Q: One leucine, on a helix of a LIM zinc-binding domain-containing protein from Meloidogyne, lies where the CDR loops of a nanobody converge. That protein is the target, and numbering runs sequentially along each chain shown.

Target sequence: MEPFGISYRPGEFQNPKCERCEQEITTGEKLVMDRKTIHKGCFKCAICDKILEHGSSGLDNGLAKYGPIWLCRQHLLLDPTTKEQMVAQKGFKQRGAKKK

Starting nanobody: QVQLQESGGGLVQAGGSLRLSCAASGRTVSNYAMGWYRQAPGKEREFVATIIWEDETVYADSVKGRFTISRDNAKNTVYLQMNSLKPEDTAVYYCAARYYKWTGGGSYFPGDETYWGQGTQVTVSS

Modelled complex:
């Protein structure tokens, strides 16, 4: 039974959408990191695809126009202009000017 | 603030080697990500290599296996050993430093500034 003031709704049958890849997240694959909801498998460095762990990575707010971009600490610490070039070269598309 | 001075550039034939040095002053570089970037005429500056801590390195794919970054904390100096040089390695090479800090909550906080050296020319003749 849930804590007081919390209710369960039929909306629980609607799976969340991954903010990194924009695809549906099924049960067991959800990760919430830096207030973003993503697949566990999408928590990887956008530049080198290294699987990320807490404390060894960061969300790069300067790249938010590509959606949420996590980088390993080696790539996070690169010059910002160079990081954007590398992310664009990996094929990431800008998501327009929308912000939350 | 940190000041960076590159040295070791020059003219070398293809297949040759050079070692670049980047001497840092003003601050110790222990809390800085240190790196090398390069810019050829008419091209955007590109990443070459970085080192964090004593041994956490990453390289651009174009230089893996040929270039090695290292650091000597006693001399406050970072090196780039460049082997098997090719004409496409011709560029001005820049040393760069970016501050970072871990907070008490395990959070990770890079500084906004990149500090650059003046650059050293590397020319690889065919």
């Amino acid at each position: 039974m849930e804590p007081f003031g919390i209710s369960y709704r039929p909306g629980e049958f609607q799976n969340p959408k991954c903010e990194r890849c924009e695809q549906e997240i099924t049960t067991g694959e959800k990760l919430v990191m830096d207030r973003k909801t993503i697949h566990k498998g999408c928590f990887k460095c956008a530049i080198c695809d290294k699987i990320l762990e807490h404390g060894s990575s960061g969300l790069d707010n300067g790249l938010a126009k590509y959606g949420p971009i996590w980088l390993c600490r080696q790539h996070l610490l690169l010059d910002p202009t160079t990081k954007e070039q590398m992310v664009a070269q990996k094929g990431f598309k800008q998501r327009g000017a929308k912000k939350k | 603030q940190v000041q960076l001075q590159e040295s070791g550039g020059g003219l070398v034939q293809a297949g040759g080697s050079l070692r670049l040095s980047c001497a840092a002053s003003g601050r110790t570089v222990s809390n800085y990500a240190m790196g090398w970037y390069r810019q050829a005429p008419g091209k955007e500056r590109e990443f070459v290599a970085t080192i964090i801590w004593e041994d956490e390195t990453v390289y651009a794919d174009s230089v893996k296996g040929r270039f090695t970054i290292s650091r000597d904390n006693a001399k406050n100096t970072v090196y780039l050993q460049m082997n098997s040089l090719k004409p496409e390695d011709t560029a001005v090479y820049y040393c760069a430093a970016r501050y970072y800090k871990w907070t008490g909550g395990g959070s990770y906080f890079p500084g906004d500034e990149t500090y650059w050296g003046q650059g050293t020319q590397v020319t690889v003749s065919s």

How do the two meet?

A: That leucine, L77, rests against binder A33, I52 and Y100. To one side, target R73 and Q74 face CDR2; to the other, target L78 and D79 meet the framework and CDR3. The complexes are computer models, so every structure and binding outcome here is a prediction rather than a measurement.

Q: The first round is A33L, at the CDR1 alanine touching target L77. What happens?

A: The variant is predicted to bind far more weakly than the start, which remains the running best. No reliable pose emerges, so it is only an inference that leucine is too large for the space beside L77.

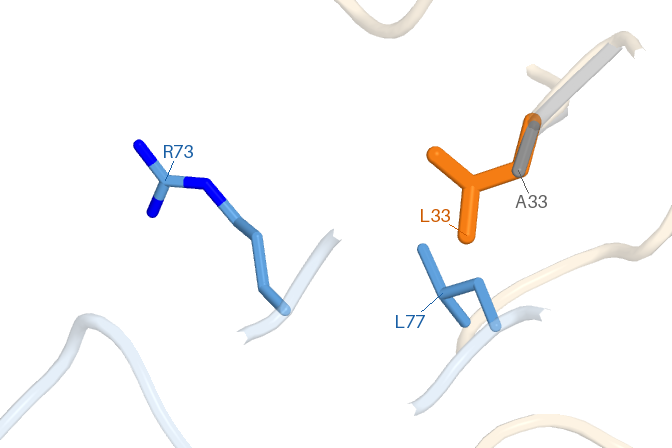
A33L laid onto the earlier design's pose, with the old side chain gray, the new one orange, and target R73 and L77 blue. These views use one predicted model apiece and draw its polar contacts as dashes; some don't hold up in repeat predictions, and the text doesn't count them.

Q: Next is E56D/E113K. In CDR2, E56 forms a salt bridge with target R73, while E113 in CDR3 has no lasting contact with the target.

A: The pair is predicted to strengthen binding and becomes the running best. D56 keeps the salt bridge and also lies against target Q74, hydrogen bonding to it. K113 finds no regular partner. Either the shorter acid or the charge reversal could be responsible.

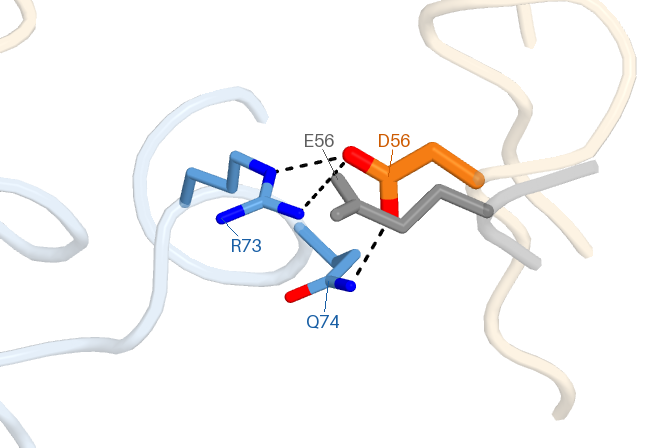
E56D beside target R73 and Q74.

Q: What about P110V, at a CDR3 proline resting on target L76 and L77?

A: It is predicted to destabilize the complex severely, so proline stays. The variant cannot be placed with confidence. Valine is also nonpolar, which suggests that the proline ring matters for its shape or its restraint on the backbone.

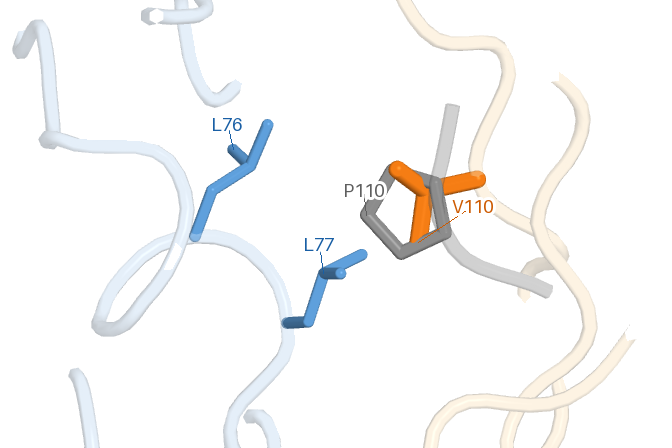
P110V with target L76 and L77.

Q: Y108I changes a CDR3 tyrosine that leans on the target's S56 and R73. How does it fare?

A: This design is predicted to bind more tightly and takes over as the running best. I108 keeps R73 and trades target S56 for L77. A branched aliphatic side chain probably suits that leucine, covering nonpolar surface that the tyrosine misses.

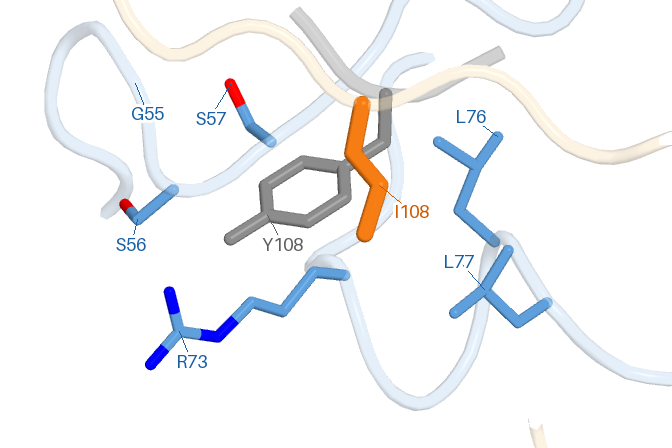
Y108I among target G55, S56, S57, R73, L76 and L77.

Q: D56E restores glutamate where aspartate pairs with target R73 and both touches and hydrogen bonds to Q74. Does the length matter?

A: Predicted binding is about the same, and the running best keeps D56. E56 makes both polar interactions but no longer nestles against Q74, while binder I108 gains contact with target L76. This casts doubt on aspartate as the source of the earlier gain, though it does not prove that K113 is responsible.

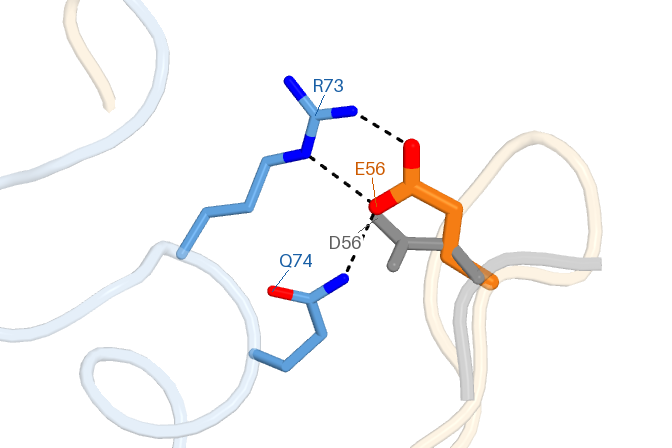
D56E next to target R73 and Q74.

Q: Then comes I52F/G106D. In CDR2, I52 sits against target R73, Q74 and L77, and G106 in CDR3 just grazes target G55.

A: Together they are predicted to weaken binding greatly, and neither is kept. F52 meets the same residues and D106 still only brushes G55, so the contacts do not explain the loss. The ring may fit poorly, or the loop may resist an acid in place of its flexible glycine.

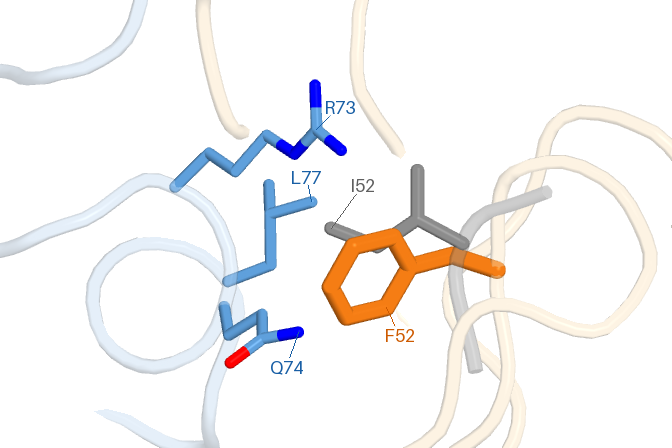
I52F against target R73, Q74 and L77.

Q: What does V58T do, at a CDR2 valine in contact with target Q74?

A: It is predicted to leave binding essentially unchanged, so the running best stands. T58 still touches Q74. Threonine has nearly the shape of valine, and its hydroxyl apparently adds little.

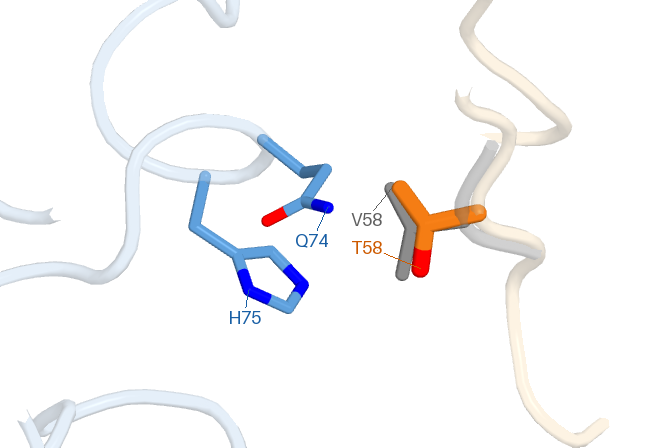
V58T near target Q74 and H75.

Q: And V58A, at that same valine beside target Q74?

A: Alanine is predicted to stabilize the complex, and it joins the running best. A58 maintains the Q74 contact, so no new partner accounts for the gain. Since valine and threonine behave alike, removing their shared branch may let the glutamine settle more comfortably.

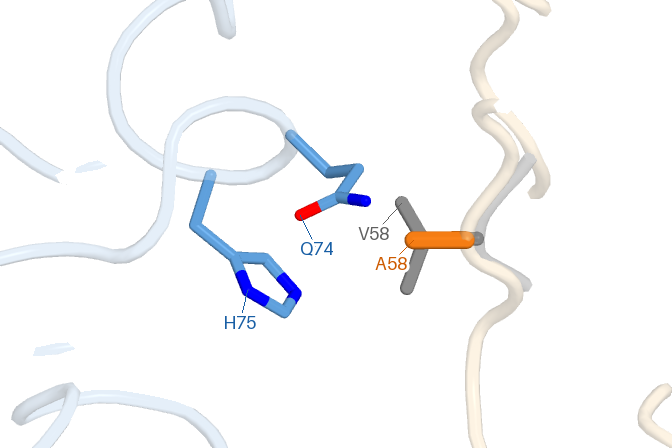
V58A near target Q74 and H75.

Q: D56L replaces the acid that bridges to target R73 and hydrogen bonds to Q74. What follows?

A: Little change in binding is predicted, and D56 is retained. L56 lies against both residues without those polar bonds. Meanwhile, the binder backbone gains hydrogen bonds from T57 to Q74 and from G106 to R73. These and the nonpolar contact may make up for the lost salt bridge.

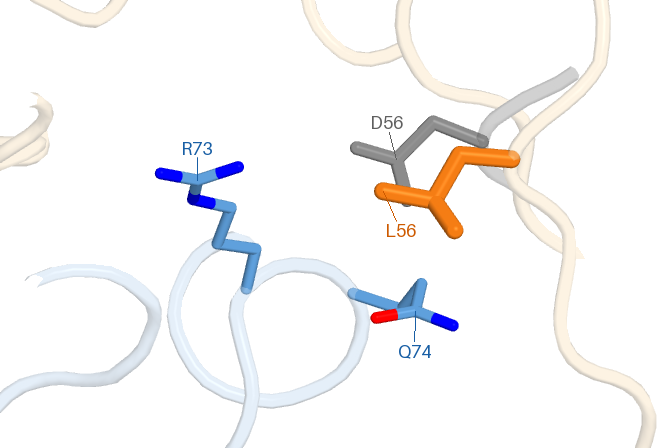
D56L with target R73 and Q74.

Q: I52W/G105N alters the isoleucine over target R73, Q74 and L77, plus a CDR3 glycine that skims target H54. How does it compare?

A: It is predicted to bind more weakly than the running best and is set aside. W52 keeps the same neighbors, and N105 makes no consistent contact. Target R73 loses its salt bridge with binder D56 and its contact with W53, meeting W102 instead, while binder R98 gains a hydrogen bond to the target's L76 backbone. A bulky ring may disturb the arrangement around R73, but neither aromatic substitution at 52 appears alone.

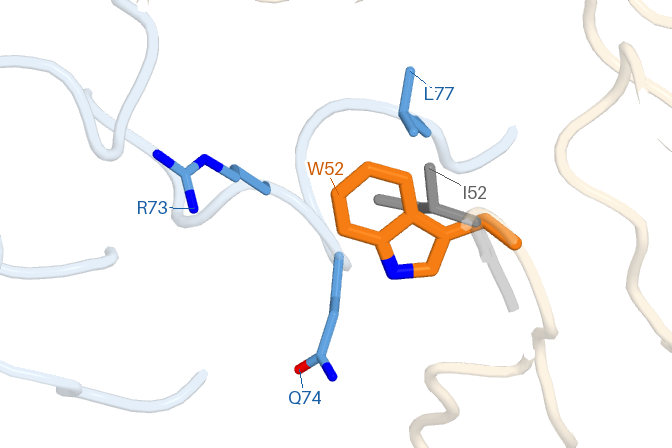
I52W against target R73, Q74 and L77.

Q: In CDR3, R98 hydrogen bonds to the backbone of target L78 and touches P80, but sits near the like charge of target K83. What is the result of R98L?

A: The substitution is predicted to weaken binding, so arginine remains. L98 touches target L77 in place of those partners. The backbone hydrogen bond and the reach to P80 seem to be worth more than relief from the charge repulsion.

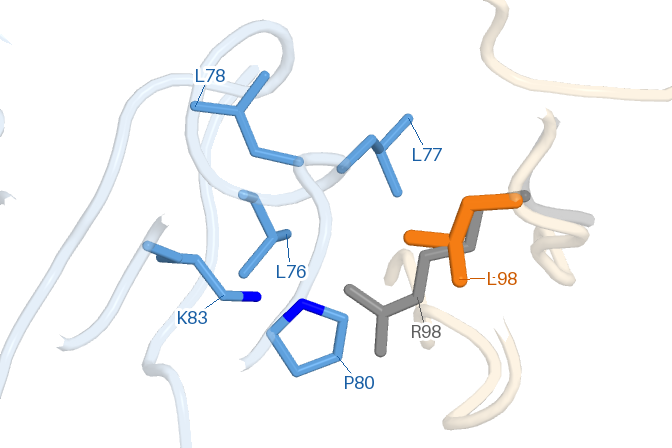
R98L among target L76, L77, L78, P80 and K83.

Q: W53P/D56E changes two CDR2 residues, the tryptophan lying on target R73 and the aspartate engaging R73 and Q74. What is expected?

A: The complex is predicted to be about as stable as before, and the running best is unchanged. P53 has no persistent contact, and E56 merely rests on Q74. Binder R98 gains a hydrogen bond to the target's L77 backbone, touches L78 and is no longer close to K83. Those shifts may compensate, or these CDR2 contacts with R73 may contribute little.

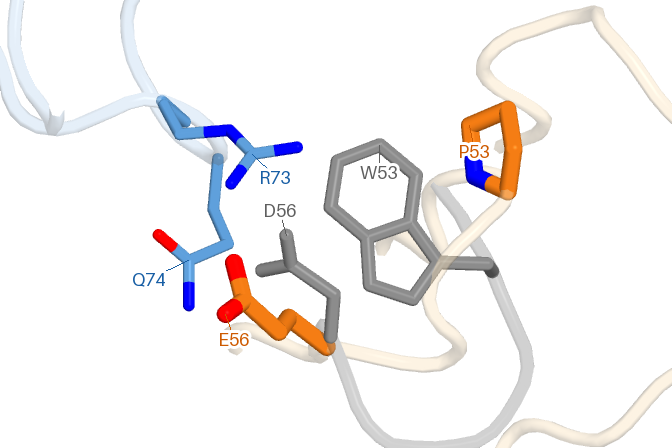
W53P/D56E beside target R73 and Q74.

Q: T114 in CDR3 touches target D79 and hydrogen bonds to it. What about T114Y?

A: Much weaker binding is predicted, and threonine stays. Y114 spreads over target L78, D79 and P80 without the hydrogen bond. Binder R98 leaves P80 and touches L77, and binder W53 loses target R73. Tyrosine probably holds its hydroxyl too far out for the aspartate while crowding R98.

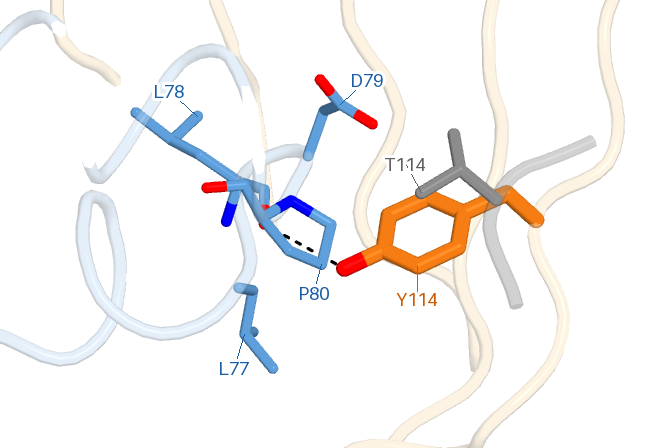
T114Y with target L77, L78, D79 and P80.

Q: A58V/T114Y combines that replacement of the threonine at target D79 with a return to valine where alanine meets target Q74. How does the pair do?

A: It too is predicted to destabilize the complex greatly and is dropped. There is no trustworthy pose from which to read contacts, but the result agrees with the separate comparisons, which favor alanine at 58 and threonine at 114.

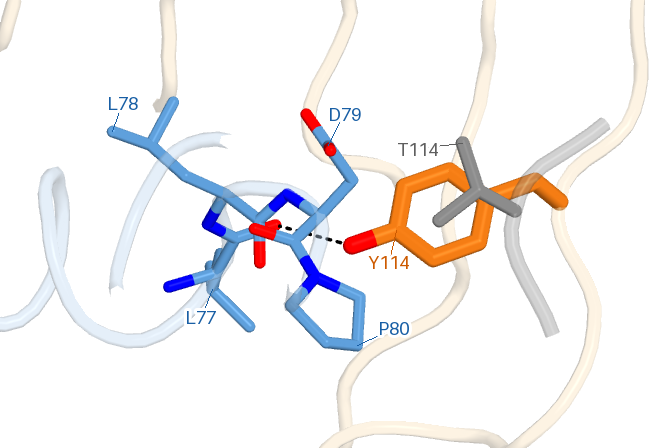
T114Y from the A58V/T114Y variant, with target L77, L78, D79 and P80.

Q: Next is A33M/T57N. A33 sits on target L77, and T57 in CDR2 only just reaches target Q74.

A: This variant is predicted to bind far more weakly, so neither substitution carries forward. M33 extends across target Q74, L77 and L78, while N57 remains peripheral. Binder T50 loses L78, and D56 no longer lies against Q74, although T50 and the D56 backbone gain hydrogen bonds to that glutamine. Crowding at 33 would fit the leucine result too, but T57N may share the blame.

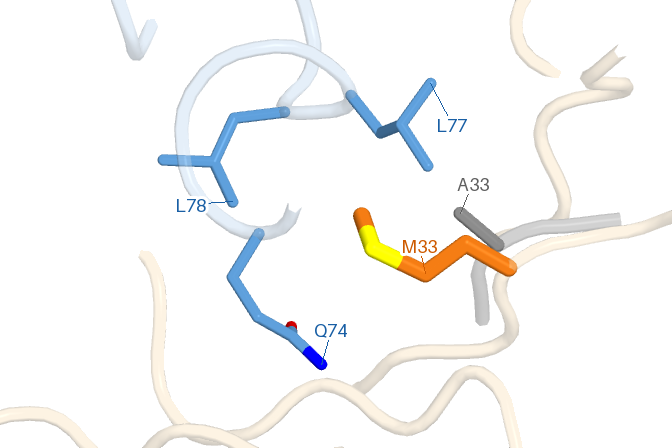
A33M with target Q74, L77 and L78.

Q: How does T114I compare, again at the threonine hydrogen bonded to target D79?

A: It is predicted to weaken binding, though less drastically than tyrosine, and is not adopted. I114 touches target P80 instead of D79. Isoleucine is branched like threonine but has no hydroxyl, so both replacements point to the value of a small hydrogen bond donor here.

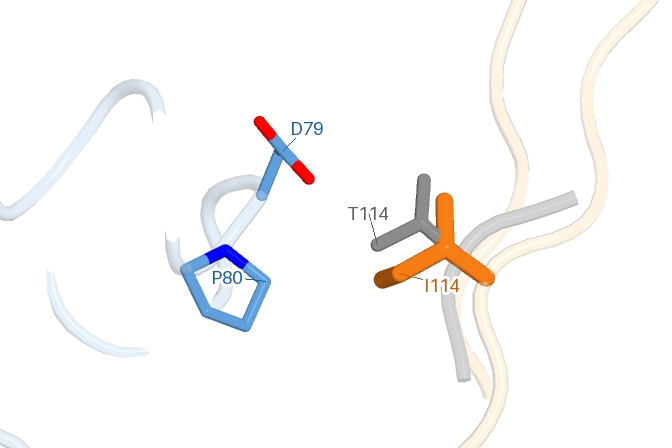
T114I beside target D79 and P80.

Q: G106L puts a side chain on the glycine that grazes target G55. What comes of it?

A: Predicted binding hardly moves, and the running best keeps glycine. L106 makes fuller contact with G55 to no evident benefit. Glycine therefore seems dispensable, which suggests that the I52F/G106D loss comes from the ring, the added charge or both.

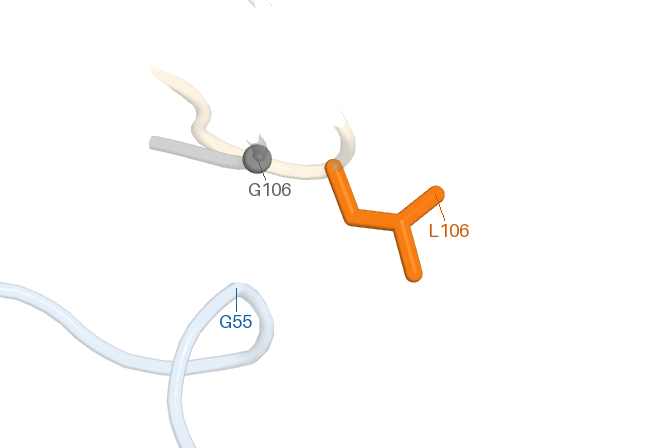
G106L next to target G55.

Q: R98E/W102D brings two acids into CDR3. R98 meets the target's L78 backbone and P80, close to K83, while W102 brushes target G55. What is the effect?

A: The pair is predicted to weaken binding sharply and is left behind. E98 touches only target L77, D102 has no stable partner, and binder T114 fits less closely against D79. Glutamate forms no salt bridge with K83 and cannot donate arginine's hydrogen bond. That is consistent with R98L, although the share due to W102D is unknown.

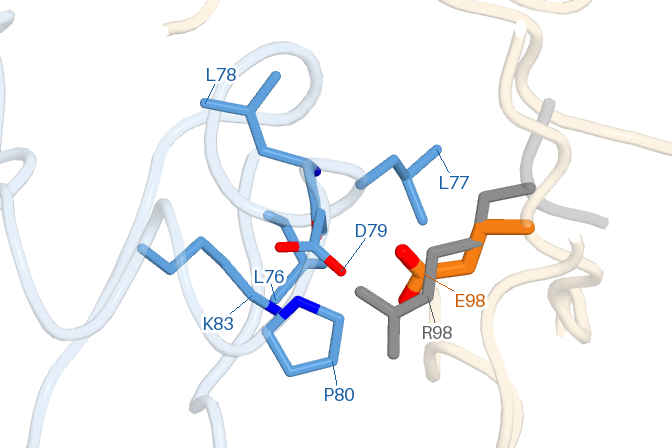
R98E among target L76, L77, L78, D79, P80 and K83.

Q: And W53R, at the tryptophan lying against target R73?

A: It is predicted to bind about as tightly as the running best, which keeps W53. R53 makes no sustained contact with the target. As with proline at this position, losing the tryptophan's contact appears to cost little.

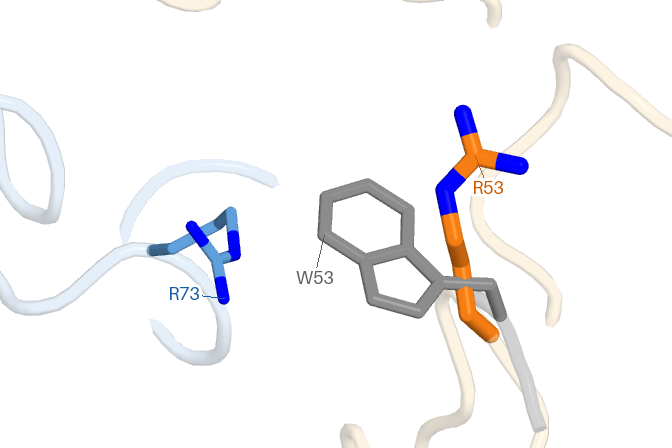
W53R near target R73.

Q: Which design comes out best overall?

A: The one carrying E56D/V58A/Y108I/E113K. It is predicted to bind far more tightly than the start, with moderate confidence in the modeled interface.

Its sequence is: QVQLQESGGGLVQAGGSLRLSCAASGRTVSNYAMGWYRQAPGKEREFVATIIWEDDTAYADSVKGRFTISRDNAKNTVYLQMNSLKPEDTAVYYCAARYYKWTGGGSIFPGDKTYWGQGTQVTVSS

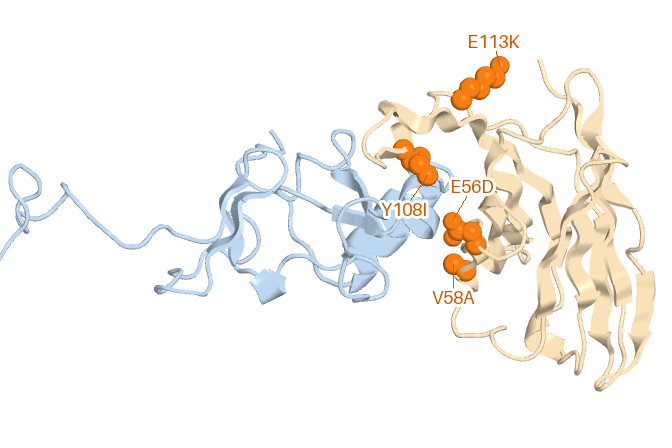
The whole final complex, with the target pale blue, the binder pale orange and the side chains that differ from the start as orange spheres.

Q: So what does this target want from a binder?

A: The predictions favor a close nonpolar fit around target L77, with a small alanine at binder position 33, proline at 110, isoleucine at 108 and probably isoleucine at 52. Beside target Q74, they prefer alanine at 58 to a branched residue. They also favor two well-placed hydrogen bond donors, R98 for the target's L78 backbone and T114 for D79. Framework residues Y37, F47 and W116 cover that same stretch in the model, though no substitution tests them.

Binder positions 53, 56 and 106 tolerate several changes, and the salt bridge to target R73 looks optional. The predictions argue against enlarging 33, replacing the proline at 110, or giving up the donors at 98 and 114, and, less certainly, against an aromatic ring at 52.